The target is YjcQ, a protein from bacteria of the order Bacillales; the sequence used here may be just one domain of it. The binder is a nanobody, numbered sequentially along its chain rather than by an antibody scheme.

Target sequence: MISNVKKYIDQDDRYTALIKKVHKNPYIEAKDLLENISENDLTFYENAINQLTNEFIFVELTSQAGSTVESRVPKKIFIINPEVSDELDKIFS

Starting nanobody: EVQLQASGGGLVQAGGSLRLSCAASRSISDFYLIGWYRQAPGKQRELVASILSKGYTYYPDSVKGRFAISRDNAENTVYLQMNSLKPEDTAVYYCNTRDRSGRQFWGQGTQVTVSS

Predicted complex (target, then binder):
Amino acid sequence: MISNVKKYIDQDDRYTALIKKVHKNPYIEAKDLLENISENDLTFYENAINQLTNEFIFVELTSQAGSTVESRVPKKIFIINPEVSDELDKIFS
Amino acid sequence: EVQLQASGGGLVQAGGSLRLSCAASRSISDFYLIGWYRQAPGKQRELVASILSKGYTYYPDSVKGRFAISRDNAENTVYLQMNSLKPEDTAVYYCNTRDRSGRQFWGQGTQVTVSS
């Protein structure tokens, strides 16, 4: 698998912080990932999570996806794609 | 191609225990992520346990403290120990793996029925 993870790390330190947090905390919930983020940065981090998932750098493991009934906010959890995880081990070691 | 076989289900009274097994047709050390899912009639399949190759585990709150996932690489088998079972744990249980390219493989399910 070819990944763009280094592009994001080089682009903005906020991507680096986000990627490091998921790498160090597998199965982290979305709410914990956004914990202590200022209102000014919240839109960036929400978009970054979506972008990194679309790039297959994050893997989302939602407990119940696609509910058709008005329901509680779905619990979203994240891990690093295993192919990217090996690359990150080298970058962050 | 990977084949997964889940077994160990059955009928048990509330408060009881069961241990599910998921045997793989090749080495489970090849898989980054191994998980157990369950599906009750009329409900969506939900994750109940997973384990990464590095040993990190996950459980949703509904089963945390009652379920334990483990693996035995020598036997190519993943286990789900289920304790303090409740009627709401009644479902078909499936094992799932993801390889390093993100490809998913699903096993045949095993029925767990918990009576009150």

The starting design covers a largely nonpolar site formed by the target's Pro26, Tyr27, Leu61, Ile77, Ile79 and Pro82. Around it, the target's Lys75, Glu83, Asp86 and Asp89 make salt bridges with the binder. The nanobody's binding loops, CDR1, CDR2 and CDR3, supply most of the contacts.

Every structure and outcome here comes from computation, with no affinity measured. Each design edits the current lead, meaning the best nanobody so far, and is compared with it.

## Design 1: position 58

What happens when Tyr58, a CDR2 residue lying against the target's Tyr27 and Ile77, is changed to Arg?

Predicted binding is far weaker, and the nanobody can no longer be placed reliably on the target. Arginine trades a broad ring for a flexible, charged chain, which probably suits these aromatic and nonpolar neighbours poorly. The starting design remains the current lead.

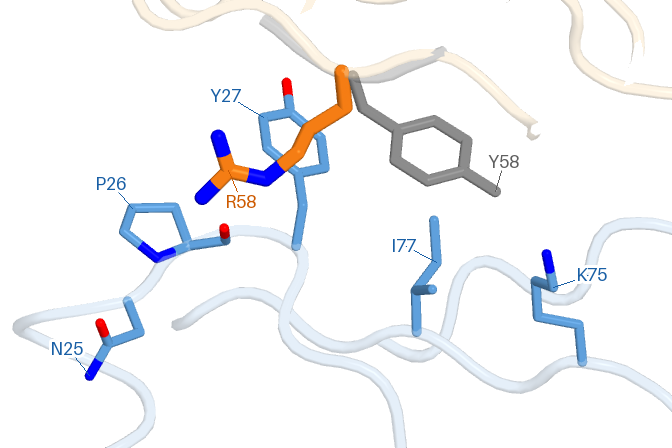
Tyr58 to Arg is laid onto the earlier pose near the target's Tyr27, Lys75 and Ile77, with the old side chain gray, the new one orange and target residues blue. Only one of the repeated predictions is pictured each time, with dashes for its possible hydrogen bonds; only those that persist from model to model count as bonds in the text.

## Design 2: positions 32, 56 and 100

How does the nanobody fare with Tyr32 to Phe, Tyr56 to Thr and Arg100 to Tyr? Tyr32 in CDR1 meets the target's Ile79 and Pro82, Tyr56 in CDR2 meets its Pro26 and Tyr27, and Arg100 in CDR3 forms salt bridges with its Glu83 and Asp86.

Predicted affinity falls, and the edits are dropped. The pose is uncertain, so the contacts cannot show which edit matters.

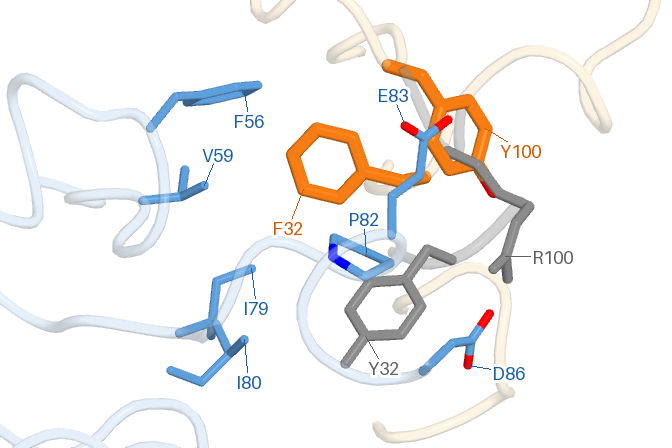
Tyr32 to Phe and Arg100 to Tyr are shown with the target's Ile79, Pro82, Glu83 and Asp86.

## Design 3: positions 33, 50 and 56

What follows from Leu33 to Asp, Ser50 to Val and Tyr56 to Trp? All three original residues touch the target's Tyr27, with Ser50 hydrogen-bonding to it. Leu33 also reaches the target's Leu61, and Tyr56 its Pro26.

Predicted binding is much weaker, with no dependable pose, and the current lead stands. Burying aspartate's charge beside Leu61 could be costly, but so could losing the serine hydroxyl or enlarging the ring.

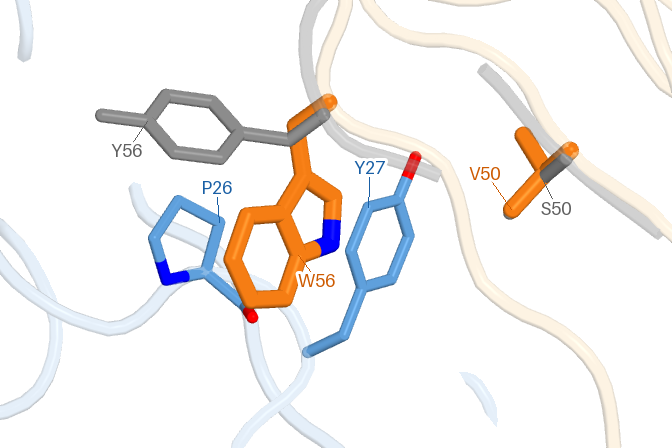
Tyr56 to Trp and Ser50 to Val are laid onto the earlier pose beside the target's Pro26 and Tyr27.

## Design 4: positions 51, 58 and 100

What do Ile51 to Val, Tyr58 to Gly and Arg100 to Lys do together? Ile51 only grazes the target's Tyr27, Tyr58 covers its Tyr27 and Ile77, and Arg100 pairs with its Glu83 and Asp86.

Predicted affinity falls steeply, and none is kept. No trustworthy pose emerges. The valine and lysine edits are conservative, while glycine removes a whole side chain, making position 58 the likeliest cause, though it is not isolated.

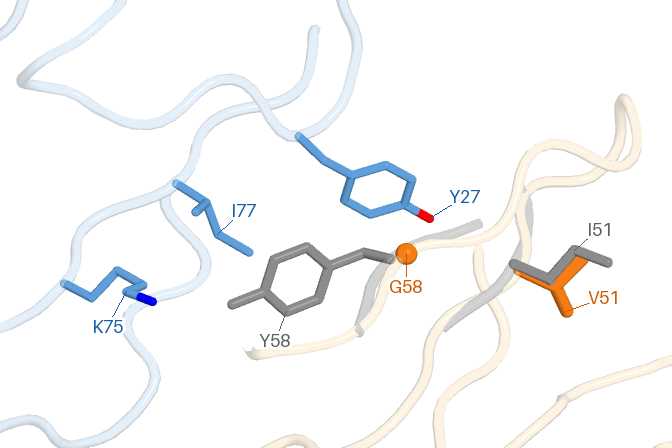
Tyr58 to Gly and Ile51 to Val are laid onto the earlier pose near the target's Tyr27, Lys75 and Ile77.

## Design 5: positions 32, 33 and 102

What is the effect of Tyr32 to Leu, Leu33 to Thr and Gly102 to Asn? Tyr32 rests on the target's Ile79 and Pro82, Leu33 on its Tyr27 and Leu61, and Gly102 in CDR3 just brushes its Phe56.

Predicted binding is stronger, and this becomes the current lead. Leu32 meets the target's Phe56, Pro82 and Glu83, Asn102 leans on Phe56, and Thr33 only skims Leu61 and Ile79. The binder's Arg98 gains contact with the target's Val59 and its Lys54 pairs with Asp86, while its Leu52 lets go of Pro26 and its Asp61 of Lys75. Smaller CDR1 side chains may let the nanobody settle toward Phe56, but the credit belongs to the set.

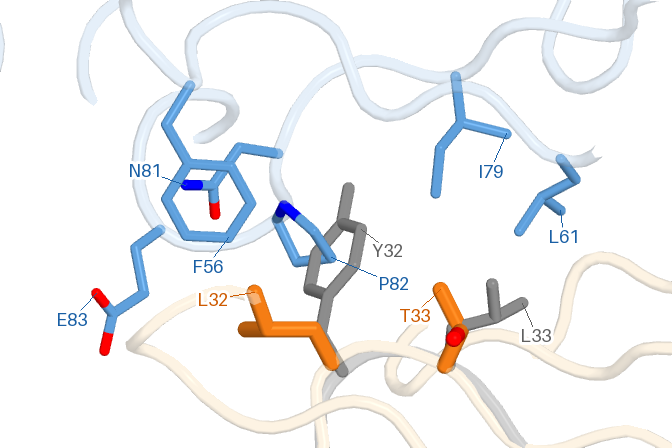
Tyr32 to Leu and Leu33 to Thr appear with the target's Phe56, Leu61, Ile79 and Pro82, the old binder laid onto the new pose.

## Design 6: position 53

Ser53 in CDR2 makes only glancing contact with the target's Pro82. What does Ser53 to Pro do?

Predicted affinity rises, and the edit is carried forward. Pro53 now sits against Pro82. Its ring probably offers a better nonpolar partner than serine's hydroxyl, and it may also stiffen the loop.

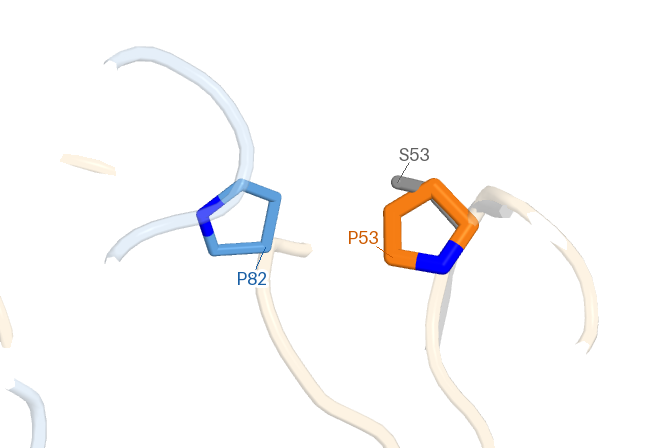
Ser53 to Pro is shown beside the target's Pro82.

## Design 7: position 104

Does Gln104 to Asp matter, at a CDR3 position with no steady hold on the target?

Predicted binding is essentially unchanged, so the current lead keeps Gln104. Aspartate finds no lasting partner either, which probably explains the indifference. Backbone hydrogen bonds appear from the binder's Arg45 to the target's Gln64 and from its Ile51 to Tyr27, without a net gain.

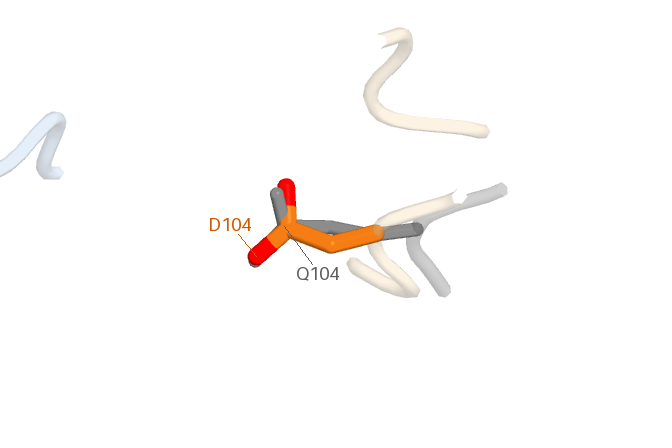
Gln104 to Asp is shown with no target residue close enough to draw.

## Design 8: positions 32, 50 and 52

What comes of Leu32 to Pro, Ser50 to Met and Leu52 to Arg? Leu32 touches the target's Phe56, Pro82 and Glu83, Ser50 hydrogen-bonds to its Tyr27, and Leu52 lies against its Tyr27 and Ile79.

Predicted binding is far weaker, and the edits are discarded. The model gives no reliable placement. Proline might distort CDR1, methionine might crowd Tyr27, and arginine brings a charge to a greasy patch; any of these could contribute.

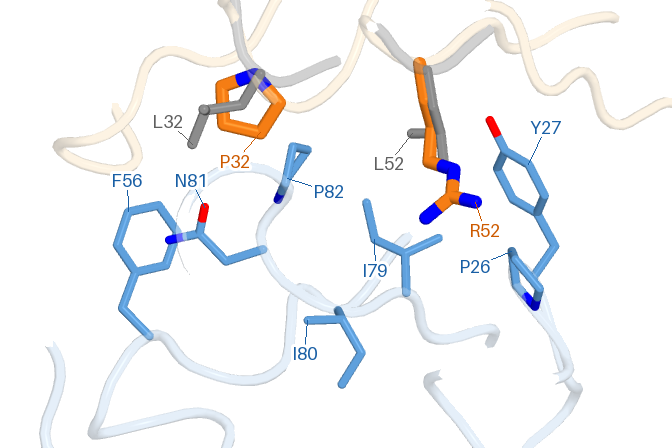
Leu52 to Arg and Leu32 to Pro are laid onto the earlier pose near the target's Tyr27, Phe56, Ile79 and Pro82.

## Design 9: position 56

In the current lead, Tyr56 rests on the target's Pro26. How does Tyr56 to Val compare?

Predicted affinity rises, making this the current lead. Val56 reaches both Pro26 and Tyr27, and the backbone of the binder's Ile51 hydrogen-bonds to Tyr27. A compact nonpolar side chain may let CDR2 approach more closely than the ring allows.

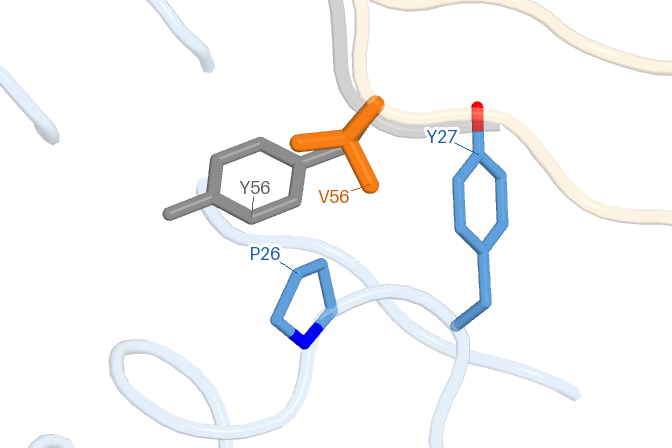
Tyr56 to Val is shown with the target's Pro26 and Tyr27.

## Design 10: positions 98, 99 and 102

What happens in CDR3 with Arg98 to Leu, Asp99 to Asn and Asn102 to Phe? Arg98 lies along the target's Val59, while Asp99 grazes its Phe56 and Asn102 leans on that same ring.

Predicted binding is weaker, so the current lead is retained. Phe102 touches Phe56 and Asn81, and the binder's Leu47 reaches the target's Ser63. However, Leu98 scarcely meets Val59, Asn99 has no stable contact, and the binder's Leu32 loses Phe56. The new ring may take over a contact more than add one.

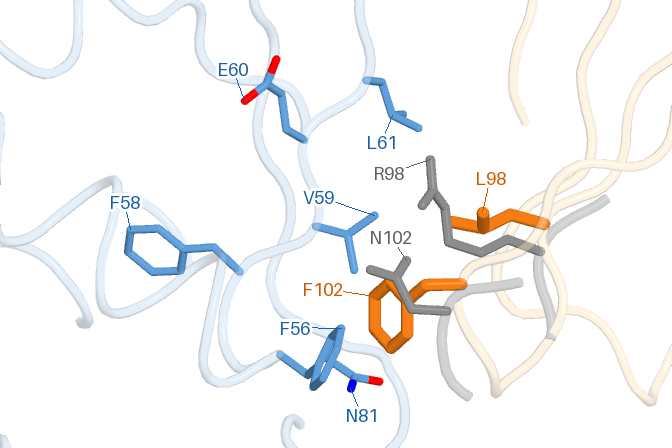
Asn102 to Phe and Arg98 to Leu are shown near the target's Phe56, Val59, Glu60 and Asn81.

## Design 11: positions 34, 55 and 100

What results from Ile34 to Leu, Gly55 to Asp and Arg100 to Tyr? Ile34 in CDR1 and Gly55 in CDR2 have no steady target contact, and Arg100 forms a salt bridge with the target's Glu83.

Predicted affinity rises, and all three edits enter the current lead. The pose shifts: Tyr100 lies against the target's Phe56, while Leu34 and Asp55 still make no lasting contact. The binder's Thr33 settles onto the target's Leu61, and its framework Tyr37 hydrogen-bonds to the backbone of Thr62. In exchange, the binder's Leu32 leaves Pro82 and Glu83, and its Ser50 loses the hydrogen bond to Tyr27.

The new seating probably outweighs the lost salt bridge. Arg100 to Tyr is also part of design 2, where predicted affinity falls, so its value may depend on the surrounding residues.

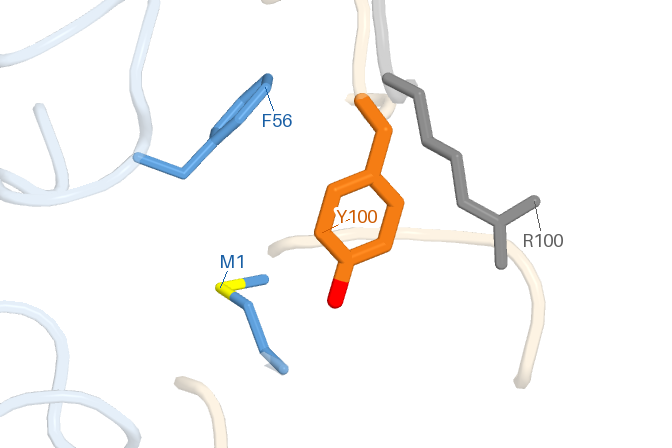
Arg100 to Tyr appears with the target's Met1 and Phe56, the old binder laid onto the new pose.

## Design 12: positions 52, 98 and 104

How do Leu52 to Trp, Arg98 to Lys and Gln104 to Met fare? In the shifted pose, Leu52 sits among the target's Val59, Leu61 and Ile79. Arg98 forms a salt bridge with the target's Glu60 and hydrogen-bonds to its backbone, and both Arg98 and Gln104 hydrogen-bond to Thr62.

Predicted binding is much weaker, and the set is left behind. With no credible pose, the cause is open. Tryptophan may be too bulky, lysine cannot reproduce arginine's spread of hydrogen bonds, and methionine lacks glutamine's amide.

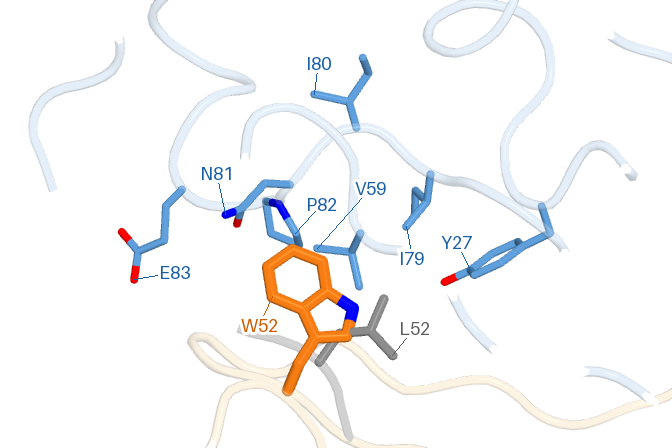
Leu52 to Trp is laid onto the earlier pose near the target's Tyr27, Val59, Ile79 and Pro82.

## Design 13: positions 33, 56 and 102

What about Thr33 to Val, Val56 to Ile and Asn102 to Arg? Thr33 touches the target's Leu61, Val56 now touches its Pro82, and Asn102 hydrogen-bonds to the backbone of its Thr53.

Predicted affinity falls, and the current lead holds. Val33 keeps Leu61, Ile56 meets Pro26 and Tyr27, and Arg102 reaches Phe56 and the backbone of Asn54. The binder's Ser50 regains Tyr27 and its Leu32 regains Pro82, but its framework Tyr37 and Leu47 lose Thr62 and Leu61. This resembles a slide back toward the earlier seating, which may explain the decline.

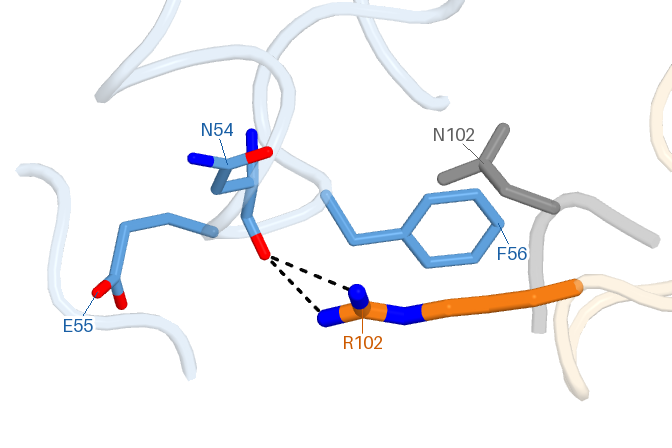
Asn102 to Arg appears with the target's Asn54, Glu55 and Phe56, the old binder laid onto the new pose.

## Design 14: position 33

Thr33 sits against the target's Leu61. What does Thr33 to Arg do on its own?

Predicted binding is far weaker, the placement becomes unreliable, and threonine stays. Although the target's acidic Glu60 is nearby, a long, charged side chain probably cannot fit where a short one meets Leu61.

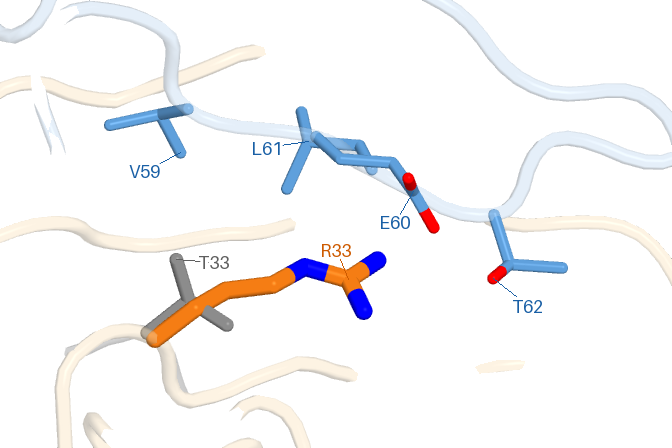
Thr33 to Arg is laid onto the earlier pose beside the target's Val59, Glu60, Leu61 and Thr62.

## Design 15: positions 54, 58 and 104

What is the combined effect of Lys54 to Phe, Tyr58 to Phe and Gln104 to Met? Lys54 lies along the target's Pro82 and Glu83, Tyr58 covers its Tyr27, Leu61 and Ile77, and Gln104 hydrogen-bonds to its Thr62.

Predicted affinity falls sharply, and the edits are not adopted. The pose is too uncertain to read. Each edit removes a polar group, including a positive charge beside an acidic helix, but their effects cannot be separated.

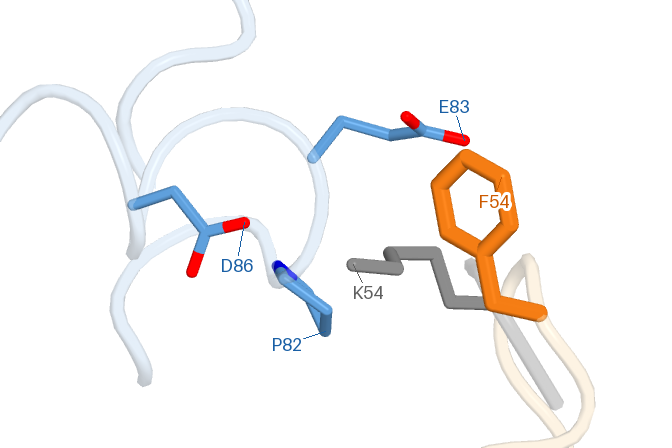
Lys54 to Phe is laid onto the earlier pose near the target's Pro82, Glu83 and Asp86.

## Design 16: position 100

Tyr100 rests against the target's Phe56. How does the nanobody respond to Tyr100 to Trp?

Predicted binding is much weaker, so tyrosine remains. Trp100 lies on the target's Pro82 and Glu83 instead, while the binder's Thr33 loses Leu61 and its Tyr37 loses Thr62. The larger ring seems to find a different resting place and draw the nanobody off the target's strand.

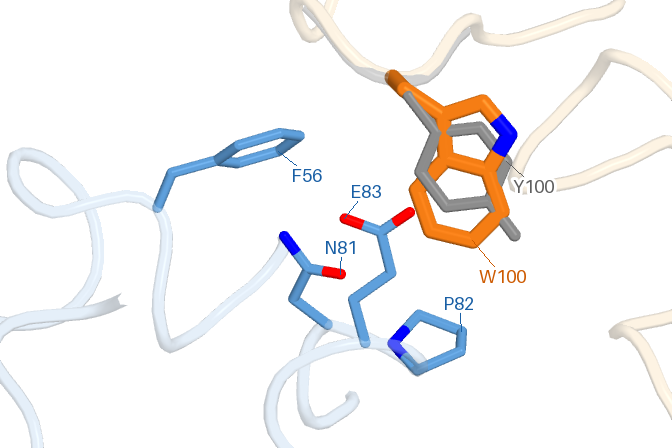
Tyr100 to Trp appears with the target's Phe56, Asn81, Pro82 and Glu83, the old binder laid onto the new pose.

## The final design

Design 11 is the best overall, with far stronger predicted binding than the start and a confidently modelled interface. It carries Tyr32 to Leu, Leu33 to Thr, Ile34 to Leu, Ser53 to Pro, Gly55 to Asp, Tyr56 to Val, Arg100 to Tyr and Gly102 to Asn.

Final nanobody: EVQLQASGGGLVQAGGSLRLSCAASRSISDFLTLGWYRQAPGKQRELVASILPKDVTYYPDSVKGRFAISRDNAENTVYLQMNSLKPEDTAVYYCNTRDYSNRQFWGQGTQVTVSS

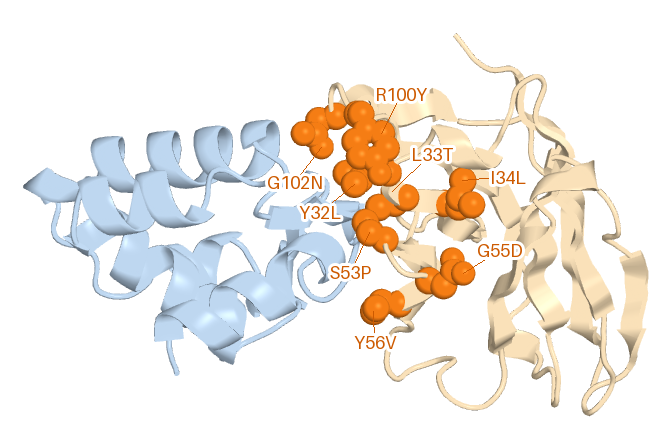
The final complex shows the target in pale blue and the binder in pale orange, with side chains that differ from the start as orange spheres.

## What this target wants

The predictions favor compact, uncharged side chains over the target's Val59, Leu61, Ile79 and Pro82, supplied by the binder's Leu32, Thr33, Leu52, Pro53 and Val56. Proline at 53 and valine at 56 each improve predicted binding as single edits, although valine is tested before the pose shifts. Tyrosines flank this core, with the binder's Tyr58 on the target's Tyr27, Leu61 and Ile77 and its Tyr100 on Phe56.

Along the target's strand at Glu60 and Thr62, the favored pose uses hydrogen-bonding partners: the binder's Arg98, Gln104 and framework Tyr37. The binder's Asn102 holds the backbone of the target's Thr53, and its Lys54 lies beside Glu83. Support for these individual residues comes from modelled contacts and grouped edits, so it is less direct.

The predictions argue most clearly against arginine at binder positions 33 and 58 and tryptophan at 100. More tentatively, they disfavor bulk or charge at 52 and edits that loosen the hold on the target's Leu61 and Thr62.